User: The target is the CRISPR-associated protein Csx16 from Pseudomonadota: MIIWLVTRHPGAIEWTARQGIQWDKHVAHLDPCEITAGDTVIGSLPINLAAEVCNRGARYFNLSLNLPAHLRGQQLSVNELGSCQAKLEEYHIRKIK

The starting design is an antibody Fv: VH: QVQLQESGPGLVKPSETLSLTCTVSGFSIDDYNLHWVRQAPGKGLEWLGVILVYGITVYNTPFTSRLTISVDTSKNQFSLKLSSVTAADTAVYYCARRADDGTLHWGQGTLVTVSS VL: EIVLTQSPDFQSVTPKEKVTITCRASQSVDARLHWYQQKPDQSPKLLIKHTSQLVSGIPSRFSGSGSGTDFTLTINSLEAEDAATYYCQQSLLLPLTFGQGTKLEIK

The predicted pose of the binder on its target:
């Protein structure tokens, strides 16, 4: 049972830690072949990758942002993540076809 | 083989800064969350703080004004500084690494006595 | 912060008896609850990880159970060498927290 933090953004790492959230492994990019049932994945994954995580029997927590247009494509600080109403929400995502 | 070893002065005068170094082997400190925990004589275990990738630190609330945790990646070492110490800071200090399974791998501990 | 409360604080026991130590968390820690043994002048030694997983090299008389908020460490046939202080620890959230300890002594 491994908790994965998947992000390349230092602000997301710091924000997650300041919420008191612990992880076992941090990676910039997830290889879904490493995920096993009972794992937990925290990140902002594309929907297809999040669905694969769920398909492998892991829980998925999305780092959700309400991001203004002028901040898109930027590497965000902890303060900017706070102003973007960052939160962690659990999803179960399934590919239909 | 993963190993952590604390080092530093065993005696510190009141009001001064307690300074300890943890030297690690068997892993790169850049890859893991690195913790300090202490235990006053005859008392329980108290988590002090953690340093993460990119030098991000989280400190236990009572220590936020006095505690600094830092890394020296070139020496594979991380350190603790606790300012303005009193006799209440007398304890065995442990460094620890969070393992991939979420448990801690502990150093041997070093006693620091705060006394005149 | 997640508070861990152990019971009992102290227990004097006869060899070969079954010993049970409980740990109650102020909120769910899922299965991320660990048990340590600490003998005088030694660092804590991990016995049980993730509620019930026996650490390699630990005698099988030690077992762990529970979930969420209520956890138990069991020593099924106490040996004299098991006299020590036992701590639970949660690894779900910061700050990392420990129970207050349970001291076992041999009668």
């Amino acid at each position: 049972m491994i908790i994965w933090l998947v992000t390349r953004h230092p602000g997301a790492i710091e924000w997650t830690a300041r919420q008191g959230i612990q992880w076992d492994k941090h990676v910039a990019h997830l290889d879904p072949c490493e995920i096993t049932a009972g794992d937990t994945v925290i990140g902002s994954l594309p929907i297809n990758l999040a669905a694969e995580v769920c398909n492998r029997g892991a829980r998925y927590f999305n780092l959700s942002l309400n991001l203004p247009a002028h901040l898109r494509g930027q590497q965000l600080s902890v303060n900017e993540l706070g102003s973007c109403q960052a939160k962690l929400e659990e999803y179960h995502i399934r590919k239909i076809k | 083989q993963v190993q952590l070893q604390e080092s530093g002065p065993g005696l510190v005068k009141p009001s001064e800064t307690l300074s300890l170094t943890c030297t690690v082997s068997g892993f790169s400190i850049d890859d893991y969350n690195l913790h300090w925990v202490r235990q006053a004589p005859g008392k329980g275990l108290e988590w002090l703080g953690v340093i993460l990738v990119y030098g991000i630190t989280v400190y236990n609330t009572p220590f936020t004004s006095r505690l600094t945790i830092s890394v020296d990646t070139s020496k594979n070492q991380f350190s603790l500084k606790l300012s303005s110490v009193t006799a209440a800071d007398t304890a065995v200090y442990y460094c620890a690494r969070r393992a991939d399974d979420g448990t801690l791998h502990w150093g041997q501990g070093t006693l620091v006595t705060v006394s005149s | 912060e997640i508070v861990l409360t152990q019971s009992p604080d102290f227990q004097s026991v006869t060899p070969k008896e079954k010993v049970t130590i409980t740990c109650r968390a102020s909120q769910s820690v899922d299965a991320r609850l660990h048990w340590y043994q600490q003998k005088p002048d030694q660092s804590p030694k991990l016995l049980i990880k993730h509620t019930s997983q026996l650490v390699s090299g630990i005698p099988s008389r030690f077992s762990g159970s529970g979930s969420g908020t209520d956890f138990t460490l069991t020593i099924n046939s106490l040996e004299a060498e098991d006299a020590a202080t036992y701590y639970c620890q949660q690894s779900l959230l910061l700050p990392l927290t420990f129970g207050q300890g349970t001291k076992l002594e041999i009668k």

How does it sit on the target?

Advisor: All structures and binding outcomes here are computed predictions, not measurements. Numbering runs sequentially along each chain, without an antibody scheme.

Heavy-chain CDR2 lies against the target helix bearing Pro10, Ile13, Glu14 and Ala17. Both CDR3 loops meet the target stretch from Gly20 to Lys25, where Asp24 forms salt bridges with heavy-chain Arg98 and light-chain Arg32.

User: Heavy-chain Ile56, in CDR2, rests against target Ile13 and Glu14. Verdict on Ile56 to Leu?

Advisor: Predicted to be detrimental. No reliable pose emerges, so the new contacts are unknown. Leucine is similarly hydrophobic but branches farther from the backbone, suggesting that shape matters here.

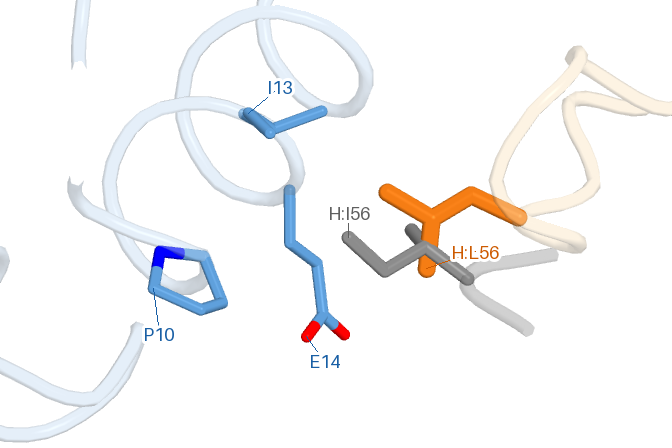
Heavy-chain Ile56 to Leu, with the old side chain gray, the new one orange, and target Pro10, Ile13 and Glu14 blue. Only one of the repeated predictions is pictured each time, with dashes for its possible hydrogen bonds; the text counts only contacts that most of the models share.

User: Heavy-chain Ala99, in CDR3, only grazes target Asp24. With Ala99 to Ser, would binding suffer?

Advisor: No, predicted binding holds steady. Serine grazes the same residue, and its hydroxyl apparently finds no partner. The parent sequence keeps alanine.

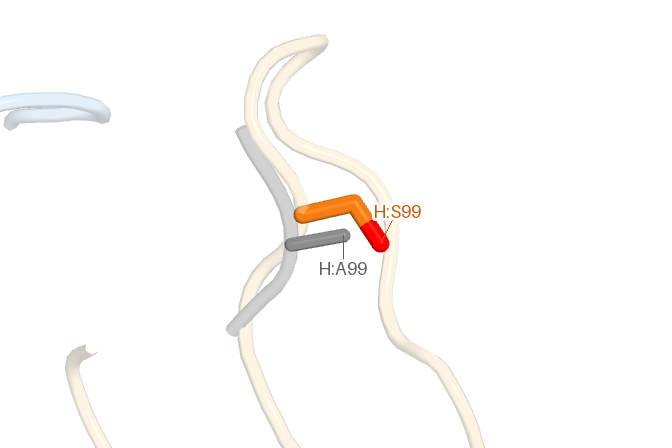
Heavy-chain Ala99 to Ser, with no target residue near enough to draw.

User: Light-chain Leu94, in CDR3, touches target Gly20 and Gln22 and hydrogen-bonds to Gly20, backbone to backbone. Tell me whether Leu94 to Val gains or loses affinity.

Advisor: It loses predicted affinity, and the design cannot be placed with confidence. Valine branches right beside the backbone, which might disturb that hydrogen bond.

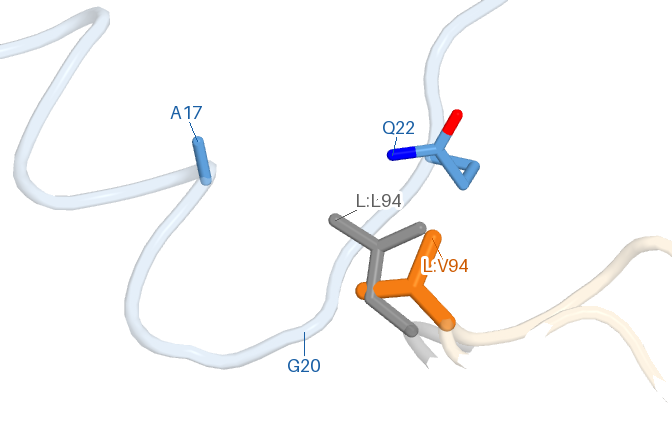
Light-chain Leu94 to Val, with target Ala17, Gly20 and Gln22.

User: Light-chain Arg32, in CDR1, lies against target Ile3 while pairing with Asp24. What would you expect from Arg32 to Glu?

Advisor: Expect weaker binding, likely. There is no dependable pose to inspect, but reversing the charge plausibly turns attraction to target Asp24 into repulsion.

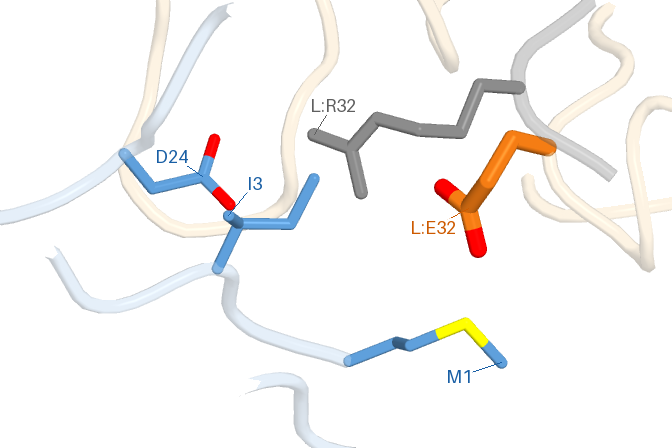
Light-chain Arg32 to Glu, with target Met1, Ile3 and Asp24.

User: Does light-chain Arg32 to Gln, at that same contact, enhance affinity over the parent sequence?

Advisor: No, predicted affinity is diminished, and the pose is again uncertain. Since a neutral replacement also loses, arginine's positive charge or reach probably matters. The starting design remains the parent sequence.

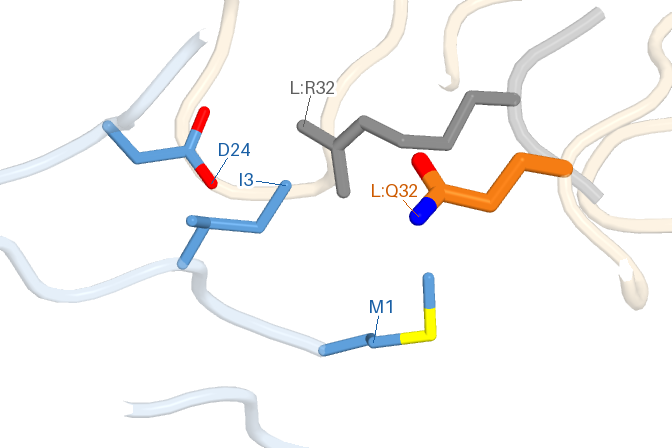
Light-chain Arg32 to Gln, with target Met1, Ile3 and Asp24.

User: Heavy-chain Arg98, in CDR3, pairs with target Asp24 and hydrogen-bonds to Gln22 and the Trp23 backbone. What does Arg98 to Lys do to the strength of the complex?

Advisor: It greatly strengthens the modeled complex, and this design becomes the parent sequence. Lysine keeps the salt bridge and the bond to target Gln22, and now nestles against Asp24. Heavy-chain Asn33 takes over bonding to the target Trp23 backbone, while heavy-chain Gly102 loses its backbone bond to target Asp24. The smaller cation may fit better while preserving the charge pair.

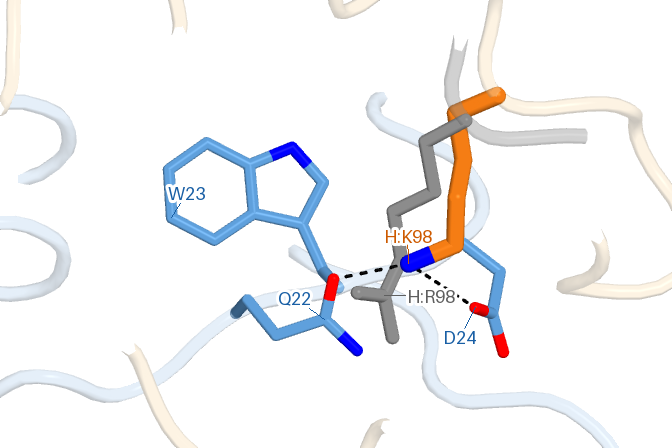
Heavy-chain Arg98 to Lys, with target Gln22, Trp23 and Asp24.

User: Heavy-chain Gly102, in CDR3, now just brushes target Ile2 and Asp24. Verdict on Gly102 to Asn?

Advisor: Detrimental, by prediction. Asparagine touches and hydrogen-bonds to target Asp24, and heavy-chain Tyr54 gains a bond to target His26. However, heavy-chain Asn33, Val53 and Tyr54 lose their respective contacts with target Trp23, Ile13 and Pro10. Making room for a side chain may shift the wider interface, costing more than the new bonds return.

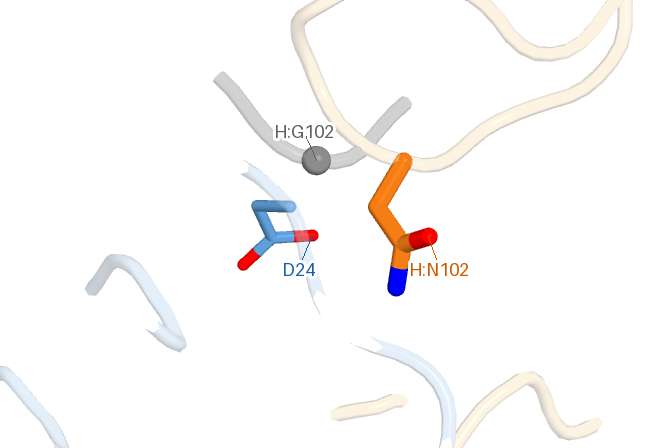
Heavy-chain Gly102 to Asn, with target Asp24.

User: Light-chain Leu94 still meets target Gly20 and Gln22. With Leu94 to Tyr, would binding suffer?

Advisor: No, predicted binding actually improves, and the edit is carried forward. Tyrosine retains those contacts, including the backbone bond, and also reaches target Ile21. Its broad ring may cover this loop better in the present setting.

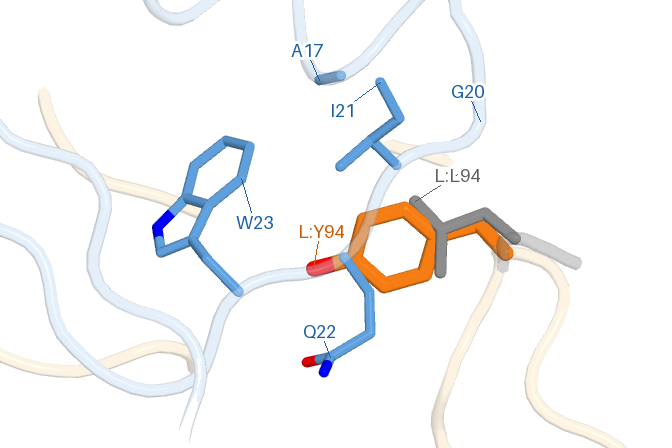
Light-chain Leu94 to Tyr, with target Ala17 and Gly20 through Trp23.

User: Heavy-chain Ile56 still leans on target Ile13 and Glu14. Tell me whether Ile56 to Val gains or loses affinity.

Advisor: Neither; predicted affinity is about the same, so isoleucine stays. Valine keeps these contacts, and heavy-chain Val53 picks up target His26. Unlike leucine, valine shares isoleucine's branching at the beta carbon, which may suit this helix surface.

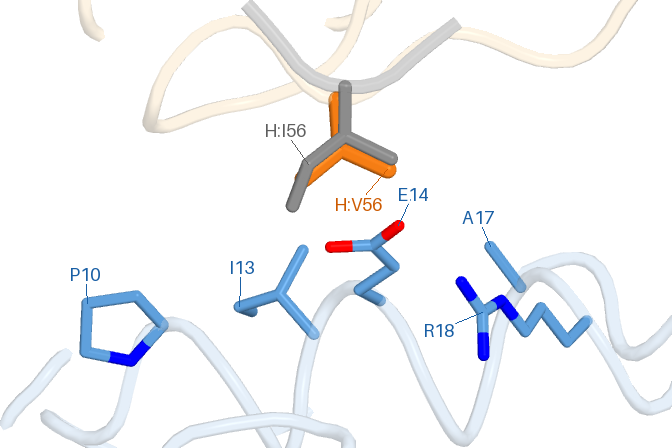
Heavy-chain Ile56 to Val, with target Pro10, Ile13, Glu14, Ala17 and Arg18.

User: Heavy-chain Ala99 now has no consistent target contact. What would you expect from Ala99 to Ser in this parent sequence?

Advisor: Expect roughly unchanged binding. Serine makes no lasting contact either, probably explaining the indifference, and is not kept.

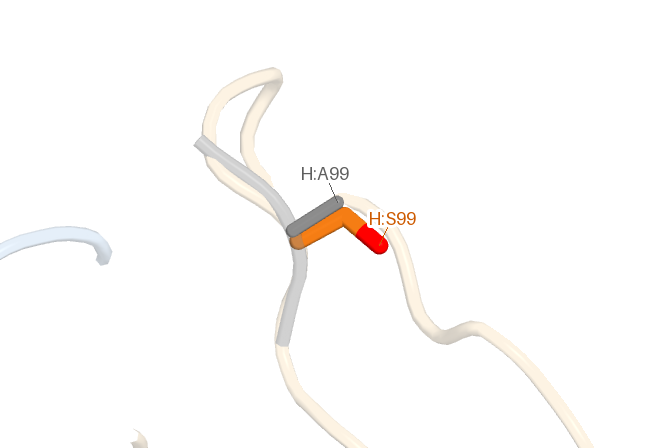
Heavy-chain Ala99 to Ser, with no target residue within drawing range.

User: Back at target Ile13 and Glu14, does heavy-chain Ile56 to Asp enhance affinity?

Advisor: No, predicted affinity is sharply diminished. Aspartate sits against the negatively charged target Glu14, and both it and heavy-chain Val53 lose touch with target Ile13. Repulsion probably compounds the loss of hydrophobic contact.

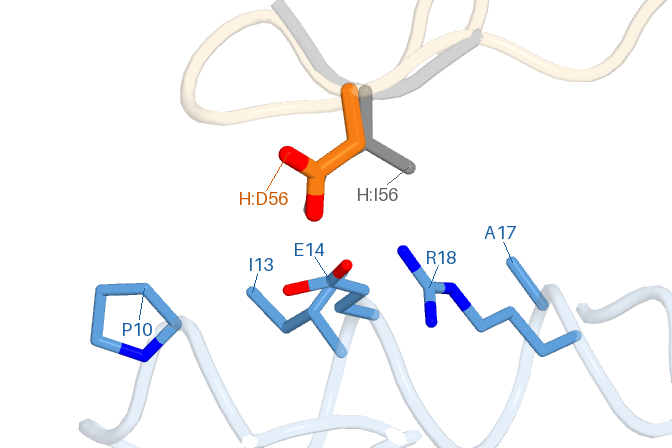
Heavy-chain Ile56 to Asp, with target Pro10, Ile13, Glu14, Ala17 and Arg18.

User: Light-chain Tyr94 covers target Gly20, Ile21 and Gln22. What does Tyr94 to Lys do to the complex?

Advisor: It greatly weakens the modeled complex. Lysine keeps the contacts with target Gly20 and Gln22, but trades packing against Ile21 for a bond to its backbone. Target Gln22 loses hydrogen bonds to heavy-chain Lys98 and light-chain Ser91, gaining others to light-chain Arg32 and Leu92. These exchanges do not readily explain so large a loss; partly burying a charge might contribute.

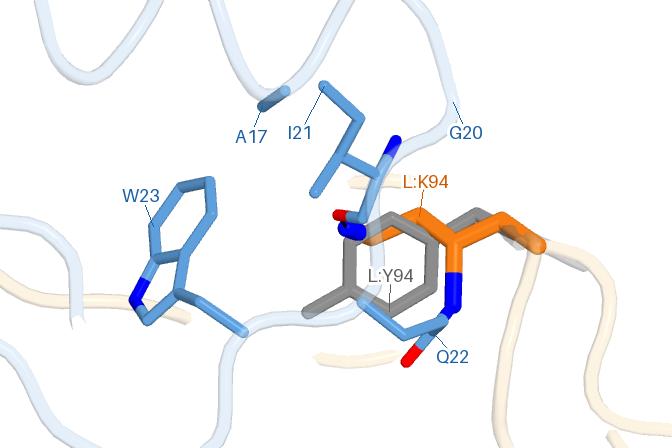
Light-chain Tyr94 to Lys, with target Ala17 and Gly20 through Trp23.

User: Light-chain Leu96, in CDR3, now scarcely reaches target Gln22. Verdict on Leu96 to Ser?

Advisor: Predicted to be beneficial, so it joins the parent sequence. Serine hydrogen-bonds to target Gln22. That residue also gains bonds to light-chain Arg32 and the backbones of light-chain Leu92 and Leu93, releasing heavy-chain Lys98 and light-chain Ser91. A small polar side chain probably accommodates the glutamine's amide better than leucine does.

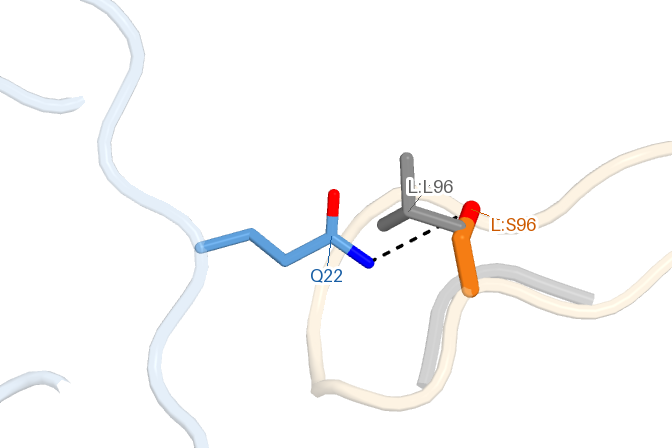
Light-chain Leu96 to Ser, with target Gln22.

User: Light-chain Tyr94 still spans target Gly20 through Gln22. With Tyr94 to Ser, would binding suffer?

Advisor: No, it is predicted to hold steady, and tyrosine stays. Serine keeps the backbone bond to target Gly20 and loses Ile21. It hydrogen-bonds to target Gln22, while light-chain Leu93 and Ser96 stop doing so. The ring seems dispensable in this setting, perhaps because the polar contact compensates.

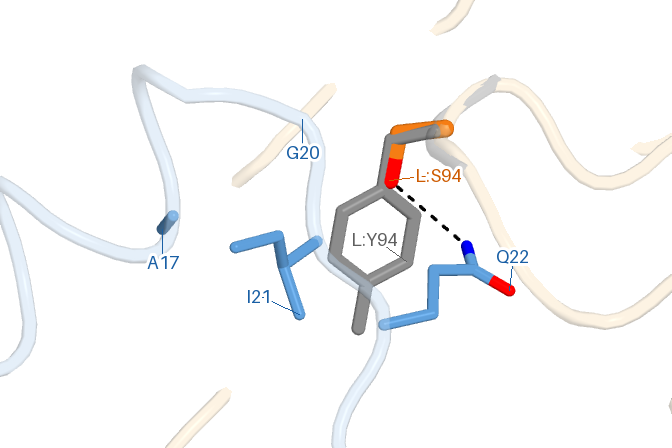
Light-chain Tyr94 to Ser, with target Ala17, Gly20, Ile21 and Gln22.

User: Heavy-chain Asp100, in CDR3, now only skims target Ile2 and Lys25. Does Asp100 to Glu enhance affinity over the parent sequence?

Advisor: No, predicted affinity is comparable, so aspartate stays. The longer glutamate forms a salt bridge with target Lys25, but the cost of ordering and desolvating it may cancel the benefit.

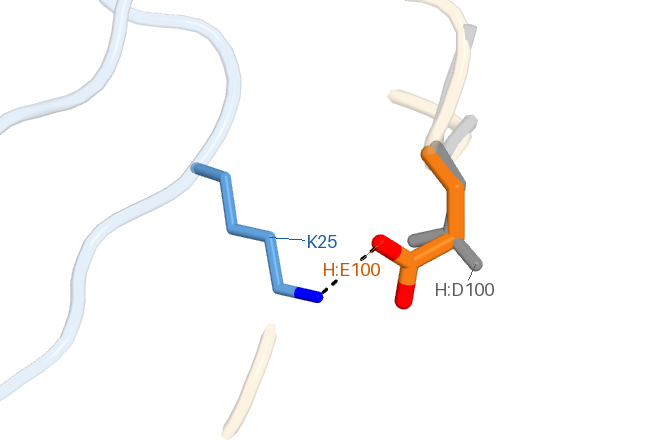
Heavy-chain Asp100 to Glu, with target Lys25.

User: Which design is best overall?

Advisor: The one combining heavy-chain Arg98 to Lys with light-chain Leu94 to Tyr and Leu96 to Ser: VH: QVQLQESGPGLVKPSETLSLTCTVSGFSIDDYNLHWVRQAPGKGLEWLGVILVYGITVYNTPFTSRLTISVDTSKNQFSLKLSSVTAADTAVYYCARKADDGTLHWGQGTLVTVSS VL: EIVLTQSPDFQSVTPKEKVTITCRASQSVDARLHWYQQKPDQSPKLLIKHTSQLVSGIPSRFSGSGSGTDFTLTINSLEAEDAATYYCQQSLLYPSTFGQGTKLEIK

It is predicted to bind far better than the starting design, with a confidently modeled interface.

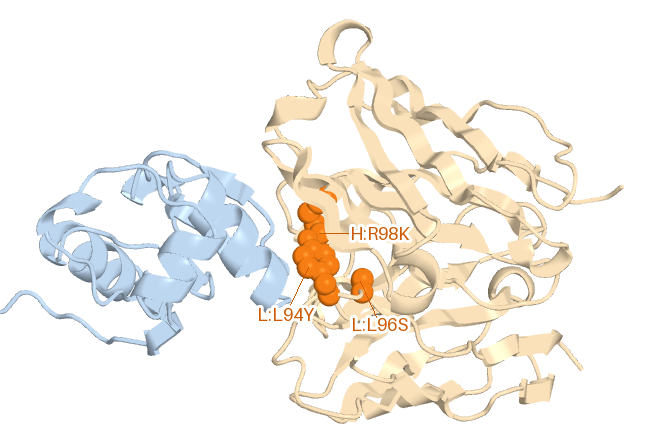
The whole final complex, with the target pale blue, the binder pale orange, and side chains differing from the start as orange spheres.

User: What does this target want from a binder?

Advisor: The predictions favor positive charges around target Asp24, specifically heavy-chain Lys98 and light-chain Arg32. Along target Gly20 to Gln22, they favor backbone hydrogen bonds from light-chain CDR3, supported by the small, polar light-chain Ser96. Light-chain position 94 suits tyrosine, with serine comparable once light-chain Ser96 is present.

Heavy-chain Leu52, Val53 and Tyr54 supply largely hydrophobic cover over target Trp23, Ile13 and Pro10, though no edit tests them. Beside them, heavy-chain position 56 favors a beta-branched hydrophobe, isoleucine or valine. Conservative edits at heavy-chain positions 99 and 100 offer little.

The predictions argue against leucine and especially aspartate at heavy-chain 56, asparagine replacing heavy-chain Gly102, glutamate or glutamine at light-chain 32, and valine and especially lysine at light-chain 94.